A leucine in a loop stands out at this site, an oily side chain among lysines and acidic residues. It belongs to an RRM domain-containing protein from the leech Helobdella robusta, and the binder facing it is a nanobody. Every structure and binding outcome here comes from computational prediction, not from measurement.

Target sequence: EVDGRSIWVGNVDYGATLKGMNKHFEQCGLIKSTKILRDKYSGKPKGFAYIEFLDVVSIKLALKLNESLFCGRQIKVTAKRTNIHGLSTTDRKPRGRGIRSRG

Starting nanobody: QVQLQESGGGSVQAGGSLTLSCAASGYTFSDYYMGWFRQAPGKENEGVAAITARIGVTTYADSVKGRFTISRDNAKDTVYLRMNSLKPEDTAIYYCASGDYLSVDDRSGFYWGQGTQVTVSS

Folding the sequences together gives this model.
């Protein structure tokens, strides 16, 4: 397992992209993989992502991005080795509601 | 047009040292991450080392940590990989790469060099 080099990212906006996520964490070093979790049936993002880095030193840097603003939302960043199993099933509906002027 | 040119590869005995260089042209070098990847025969391409653009954070694969050092010289648009205590398992084609970020899984949009062969004999 390579979970010691991975983080869990929560409260990820539904509009997030792999490129945007990788760019946000760029200062942490080389990324091995990024996975934005999606509901299999709807195709919508679940609001979570995993990022695996090349080097464990990147974890300390990535944790400093906890509560940083990404795609208009404050994301949550935790080390994967300390993850709580219930987190990937949490369905917190963000209110990134747009400004709508429709009657 | 962006070009990355590796040099410094060759054959060396186990325990020896080599320094690879990668000269970049055709873009604003200091704005981009630089990294080294390698591919041994029959194996997947893997990340070896990377250095971030502005802050200069260095990261290394566990297999090379303590033996390899990545550095960059923005005045010469060149990134280096100093390889000490080389082992036969370090034998591979080494590639220089550059981009807005570096990721093993998302390599589209990166600039890549042609590769330089490093061979380490027992």
């Amino acid at each position: 397992e390579v979970d010691g080099r991975s983080i869990w990212v929560g409260n990820v906006d539904y509009g997030a992209t792999l490129k945007g996520m990788n760019k946000h964490f760029e200062q942490c070093g080389l990324i091995k993989s990024t996975k934005i979790l999606r509901d299999k049936y709807s195709g919508k993002p679940k609001g979570f992502a995993y990022i695996e880095f090349l080097d464990v030193v990147s974890i300390k840097l990535a944790l400093k991005l906890n509560e940083s603003l990404f795609c208009g939302r404050q994301i949550k960043v935790t080390a994967k080795r300390t993850n709580i199993h219930g987190l990937s099933t949490t369905d917190r509906k963000p209110r990134g509601r747009g400004i709508r002027s429709r009657g | 047009q962006v070009q990355l040119q590796e040099s410094g590869g060759g054959s060396v005995q186990a325990g020896g040292s080599l320094t690879l260089s990668c000269a970049a042209s055709g873009y604003t070098f200091s704005d981009y991450y630089m990294g080294w990847f390698r591919q041994a025969p029959g194996k997947e391409n893997e990340g070896v080392a990377a250095i971030t653009a502005r802050i200069g954070v260095t990261t290394y694969a566990d297999s090379v940590k303590g033996r390899f050092t990545i550095s960059r010289d923005n005045a010469k648009d060149t990134v280096y990989l100093r390889m000490n205590s080389l082992k036969p398992e370090d034998t591979a084609i080494y590639y220089c790469a550059s981009g807005d970020y570096l990721s093993v899984d998302d390599r589209s949009g990166f600039y890549w060099g042609q590769g330089t062969q490093v061979t380490v004999s027992s």

Numbering runs sequentially along each chain, without an antibody numbering scheme. The leucine is the target's Leu30, met by the nanobody's Phe37, Ala50 and Leu102. CDR3 runs alongside target residues 31 to 33, while framework Asp62 and Lys65 form salt bridges with the target's Arg5 and Asp55. Each mutant is compared with the parent sequence, the best design up to that point.

## Mutant 1

What does Asp100Arg/Tyr101Met/Leu102Ile do in CDR3?

Result: Computed binding goes down, and the model cannot place the nanobody reliably. In the parent, Asp100 grazes the target's Lys23 and Glu26, Tyr101 lies against that same helix, and Leu102 covers the target's Leu30. Any of the three substitutions could be responsible.

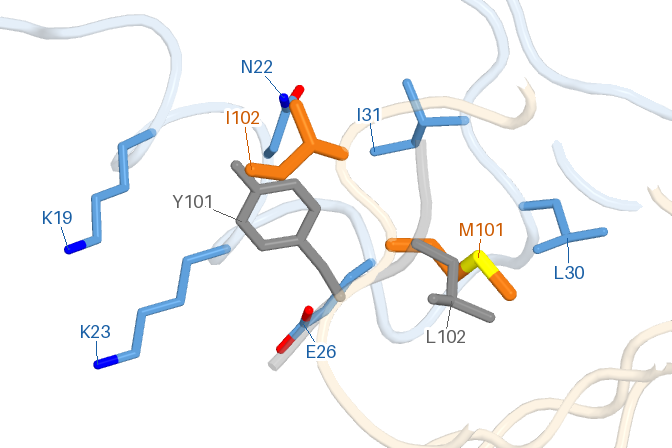
Tyr101Met and Leu102Ile near target Lys19, Asn22, Lys23, Glu26, Leu30 and Ile31, with old side chains gray, new ones orange and target residues blue. The close-ups each come from a single predicted structure, whose polar contacts are dashed; the text follows the consensus of the predictions, so the two can differ.

## Mutant 2

How does Val57Phe/Thr59Ala fare in CDR2?

Result: Predicted binding is about the same, so the parent stays. The nanobody adopts a different pose: its residue 57 moves from the target's Leu61 to Lys64, and its residue 59 from Asp55 to Lys60 and Leu61. New contacts need not be better ones.

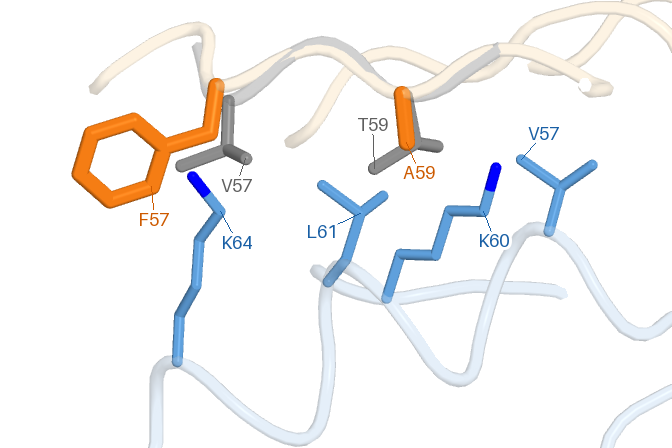
Thr59Ala and Val57Phe near target Val57, Lys60, Leu61 and Lys64, with the old binder overlaid on the new pose.

## Mutant 3

What about Tyr101Trp alone?

Result: The mutant is predicted to bind more weakly, with no dependable pose. Tyr101 rests on the target's Lys19, Asn22, Lys23 and Glu26. Tryptophan's larger ring may fit this helical surface less well.

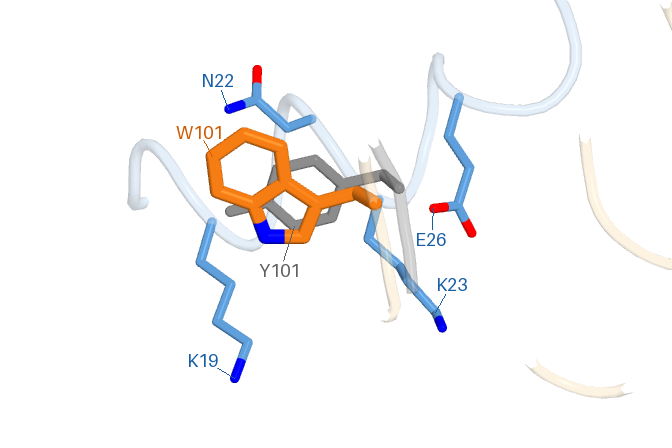
Tyr101Trp beside target Lys19, Asn22, Lys23 and Glu26.

## Mutant 4

What follows from Thr58Lys/Gly109Asp?

Result: Computed binding goes up, and this becomes the parent sequence. In CDR3, Gly109 has no stable partner, whereas Asp109 forms a salt bridge with the target's Lys19. In CDR2, Lys58 only brushes the target, like the threonine before it, and the unchanged Thr52 now meets the target's Gln27. The charge pair is a plausible cause, though neither substitution is tested alone.

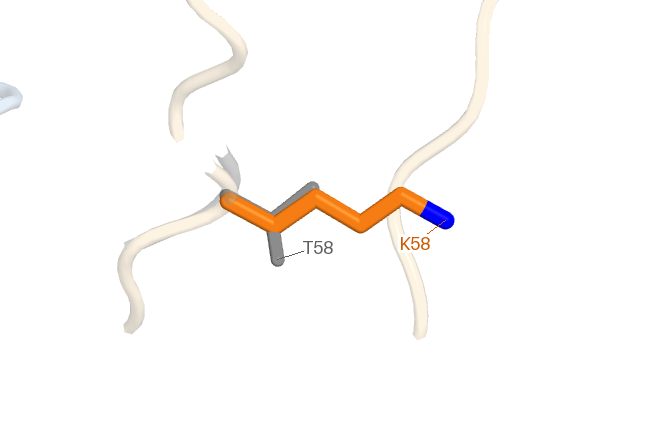
Thr58Lys, with no target residue near enough to draw.

## Mutant 5

What happens with Val104Glu?

Result: Computed binding drops sharply, and no reliable pose emerges. Val104 makes a backbone hydrogen bond with the target's Ile31 and leans on Lys32. An acid might seem suited to that lysine, but it also creates a run of three negative charges with the nanobody's Asp105 and Asp106, which may unsettle the loop.

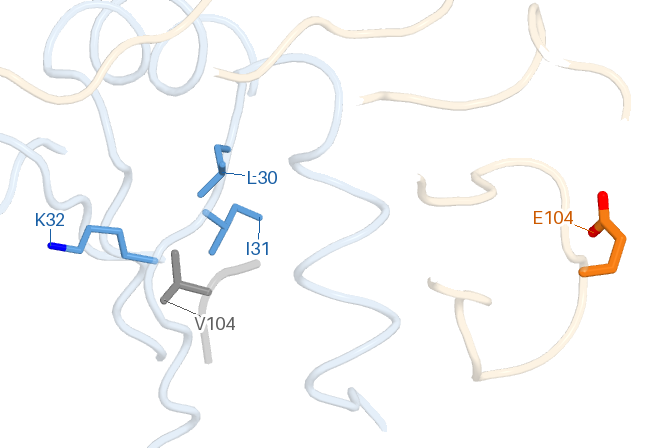
Val104Glu near target Leu30, Ile31 and Lys32, overlaid on the parent's pose.

## Mutant 6

And Asp105Trp/Asp106Thr, next along the loop?

Result: Predicted binding is far weaker, and placement becomes uncertain. Asp105 pairs its backbone with the target's Lys32 and touches Ser33, while Asp106 only skims Asn22. A bulky tryptophan could disrupt that pairing, although the threonine may also contribute.

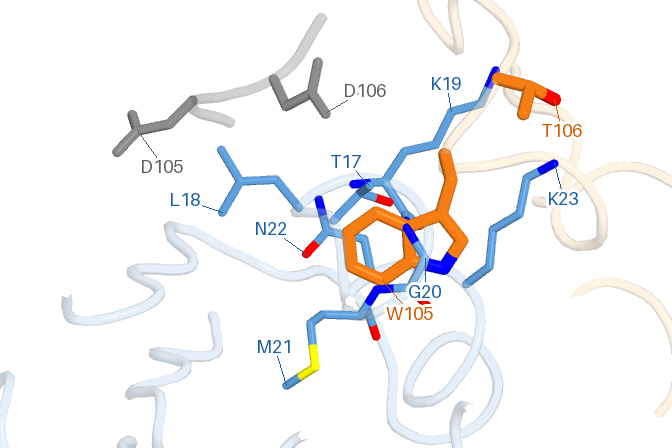
Asp105Trp and Asp106Thr near target residues Thr17 to Lys23, overlaid on the parent's pose.

## Mutant 7

Does Ile55Leu make a difference in CDR2?

Result: Computed binding is essentially unchanged, and the parent is kept. Both isomers make only glancing contact with the target's Gln27, so their shape probably matters little.

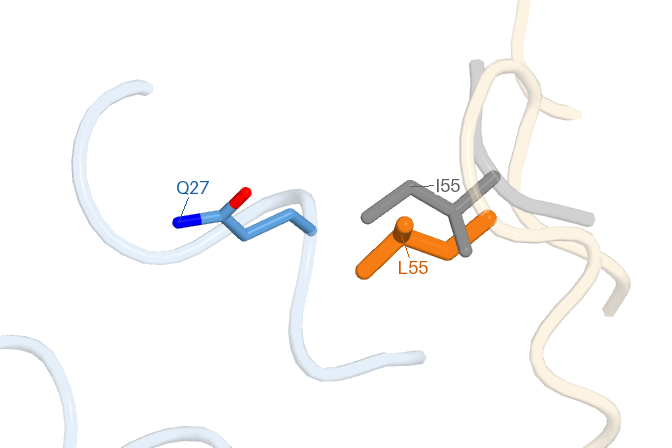
Ile55Leu beside target Gln27.

## Mutant 8

What comes of Thr59Phe/Leu102Phe?

Result: This mutant is predicted to bind much more weakly, with no trustworthy pose. In the current parent, Thr59 hydrogen-bonds to the backbone of the target's Leu30 and touches Asp55, while Leu102 presses on Leu30's side chain. Phenylalanine removes the threonine hydroxyl, and either ring could crowd this patch.

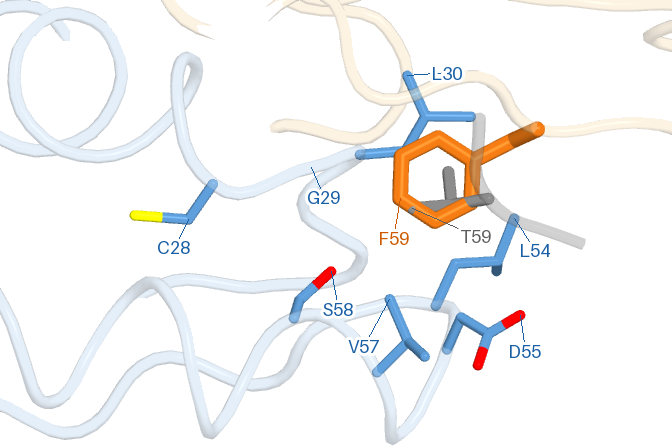
Thr59Phe near target Cys28, Gly29, Leu30, Leu54 and Asp55.

## Mutant 9

How does Leu102Thr compare?

Result: Computed binding falls steeply, and the pose is unresolved. Leu102 both covers the target's Leu30 and forms a backbone hydrogen bond with Ile31. Threonine, shorter and more polar, probably cannot supply the same hydrophobic contact.

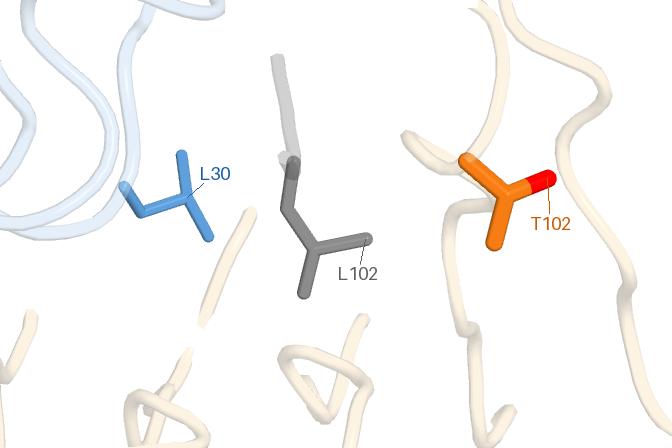
Leu102Thr beside target Leu30, overlaid on the parent's pose.

## Mutant 10

What is the effect of Lys58Arg/Ser103Asp?

Result: Predicted binding goes down a long way, leaving no convincing pose. Lys58 is peripheral, but Ser103 sits against the target's Ile31 and hydrogen-bonds to its backbone. Aspartate cannot donate such a bond from its side chain, making it the likelier, though unproven, cause.

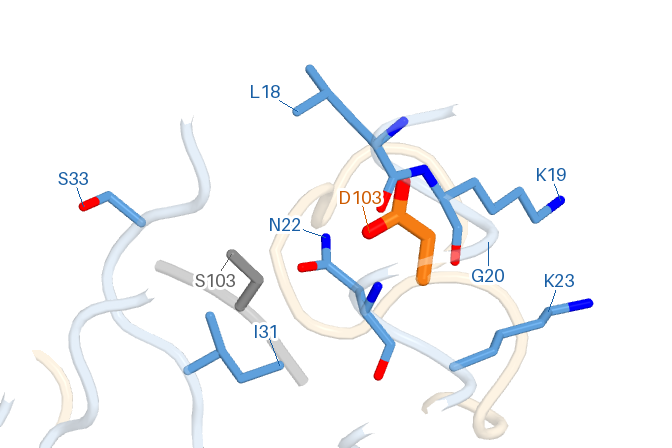
Ser103Asp near target Asn22, Lys23, Ile31 and Ser33, overlaid on the parent's pose.

## Mutant 11

Where does Ala50Phe/Val104Asn lead?

Result: Computed binding is much lower, and the model settles on no clear arrangement. CDR2's Ala50 already reaches the target's Leu30, so a ring may not fit. Asn104 also alters the stretch paired with the target's Ile31, and the two effects cannot be separated.

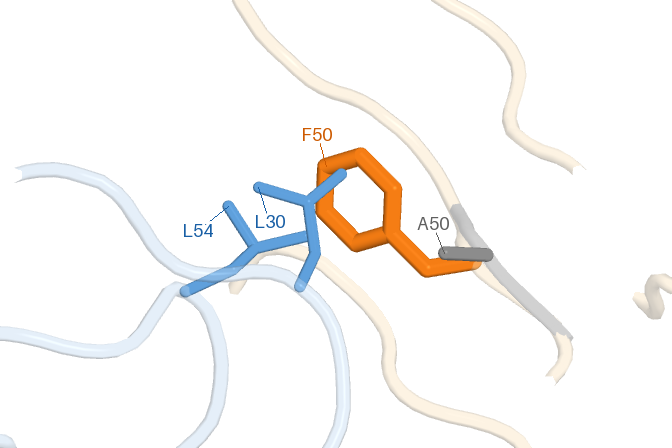
Ala50Phe near target Leu30 and Leu54, overlaid on the parent's pose.

## Mutant 12

What does Tyr33Trp/Asp100Thr/Tyr101Arg bring?

Result: The nanobody is predicted to bind far more weakly, without a credible pose. CDR1's Tyr33 hydrogen-bonds to the backbone of the target's Glu26 and Gln27. In this parent, Asp100 forms a salt bridge with the target's Lys23, and Tyr101 lies against it. Losing an acid and adding an arginine there plausibly creates repulsion, though all three substitutions are suspects.

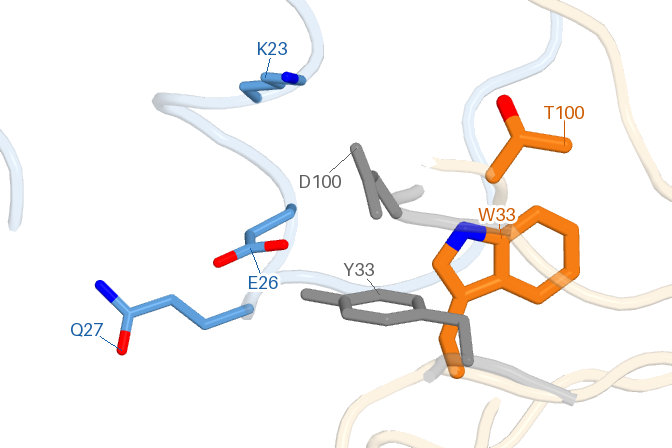
Tyr33Trp and Asp100Thr near target Lys23, Glu26 and Gln27, overlaid on the parent's pose.

## Mutant 13

How about Tyr33Phe/Val104Ala?

Result: Computed binding declines heavily, and the placement is unreliable. Phe33 keeps the ring but lacks the hydroxyl for bonding to the target's backbone, while Ala104 offers less surface to the target's Lys32. Either loss could matter.

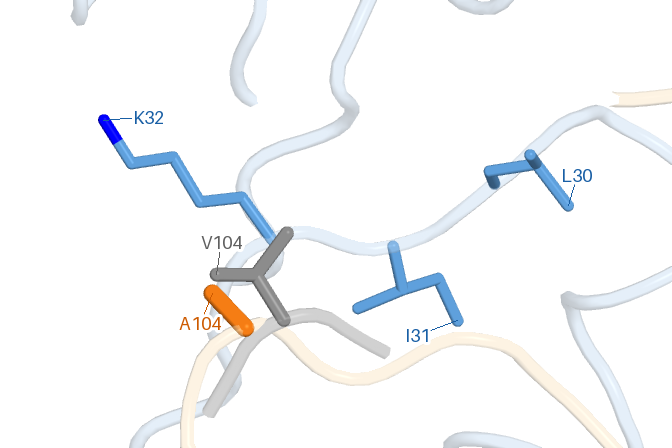
Val104Ala near target Leu30, Ile31 and Lys32.

## Mutant 14

What does Leu102Trp do?

Result: Predicted binding goes down greatly, with no well-defined pose. Tryptophan may be too large to meet the target's Leu30 while preserving the backbone bond to Ile31. Together with threonine's outcome, this suggests that position 102 needs both leucine's shape and its hydrophobicity.

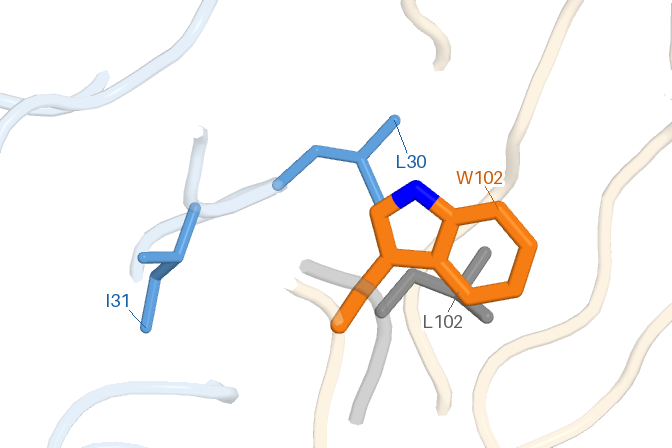
Leu102Trp beside target Leu30 and Ile31.

## Mutant 15

And Asp100Tyr on its own?

Result: Computed binding goes down, and the pose becomes doubtful. Tyrosine cannot keep the salt bridge with the target's Lys23, which suggests that this position benefits from a negative charge.

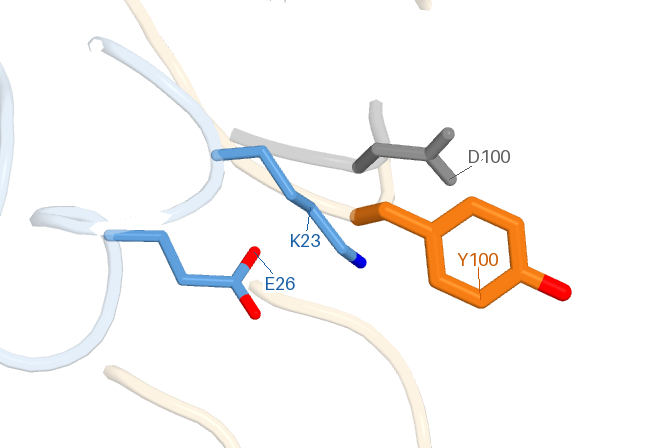
Asp100Tyr beside target Lys23 and Glu26.

## Mutant 16

What happens with Ile55Leu/Val104Glu/Asp105Ser?

Result: The mutant is predicted to bind more tightly and becomes the parent sequence. Glu104 keeps the backbone bond to the target's Ile31 and adds a salt bridge with Lys32. Ser105 keeps the backbone pairing with Lys32 and adds another hydrogen bond to that backbone. Leu55 still just grazes the target's Gln27.

Alone, Val104Glu lowers computed binding sharply and Ile55Leu is neutral. Removing the neighbouring charge at 105 may be what lets the glutamate work, although Asp105Ser is never tested separately.

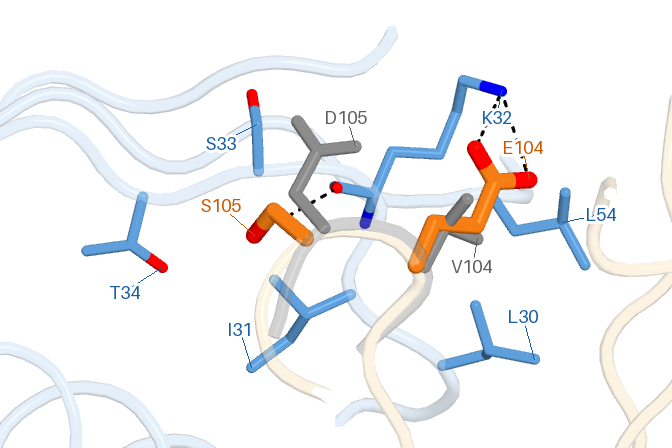
Val104Glu and Asp105Ser near target Leu30, Ile31, Lys32 and Ser33.

## Mutant 17

What does Tyr33Ser do in CDR1?

Result: Computed binding goes up substantially, and the substitution is kept. Tyrosine's packing on the target's Glu26 and its bonds to the backbone of Glu26 and Gln27 give way to a hydrogen bond from Ser33 to the Glu26 side chain. The contacts alone do not explain so large a gain. A small hydroxyl-bearing residue may let the surfaces settle together, which tryptophan and phenylalanine would not.

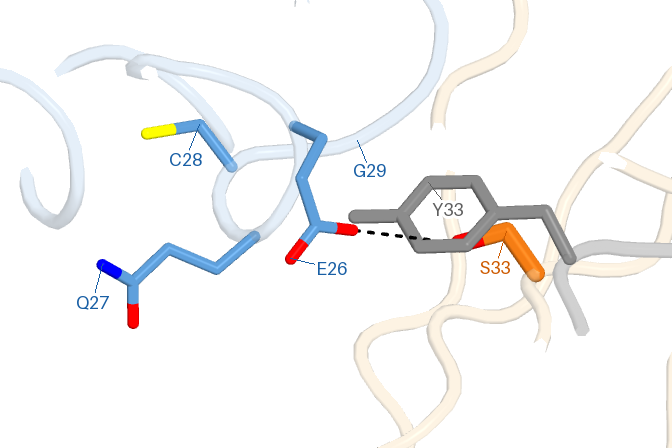
Tyr33Ser near target Glu26, Gln27, Cys28 and Gly29.

## What the target wants

The best design carries Tyr33Ser/Ile55Leu/Thr58Lys/Val104Glu/Asp105Ser/Gly109Asp. It is predicted to bind far more tightly than the starting nanobody, with a confidently modelled interface.

Final nanobody: QVQLQESGGGSVQAGGSLTLSCAASGYTFSDYSMGWFRQAPGKENEGVAAITARLGVKTYADSVKGRFTISRDNAKDTVYLRMNSLKPEDTAIYYCASGDYLSESDRSDFYWGQGTQVTVSS

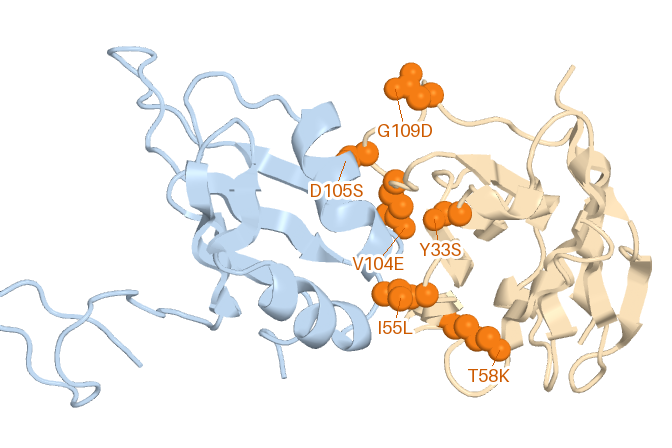
The final complex, with the target pale blue, the binder pale orange and side chains that differ from the start as orange spheres.

The predictions favor a close hydrophobic fit around the target's Leu30, supplied by the nanobody's Phe37, Ala50 and especially Leu102. They favor CDR3 hydrogen-bonding along the backbone of the target's Ile31 and Lys32, with serines at binder positions 103 and 105. The target's Glu26 suits a small hydrogen-bond donor at binder position 33, with Tyr101 lying along the same helix.

Around this core, they favor complementary charges: the nanobody's Asp109 for the target's Lys19, Asp100 near Lys23, and Glu104 for Lys32. The framework pairs with the target's Arg5 and Asp55 persist, but are never tested.

The predictions argue against tryptophan at binder positions 101 and 102, threonine at 102, tyrosine at 100, and glutamate at 104 while 105 remains acidic. Large rings at 50, 59 and 105 also look unpromising, though that evidence comes only from combined substitutions.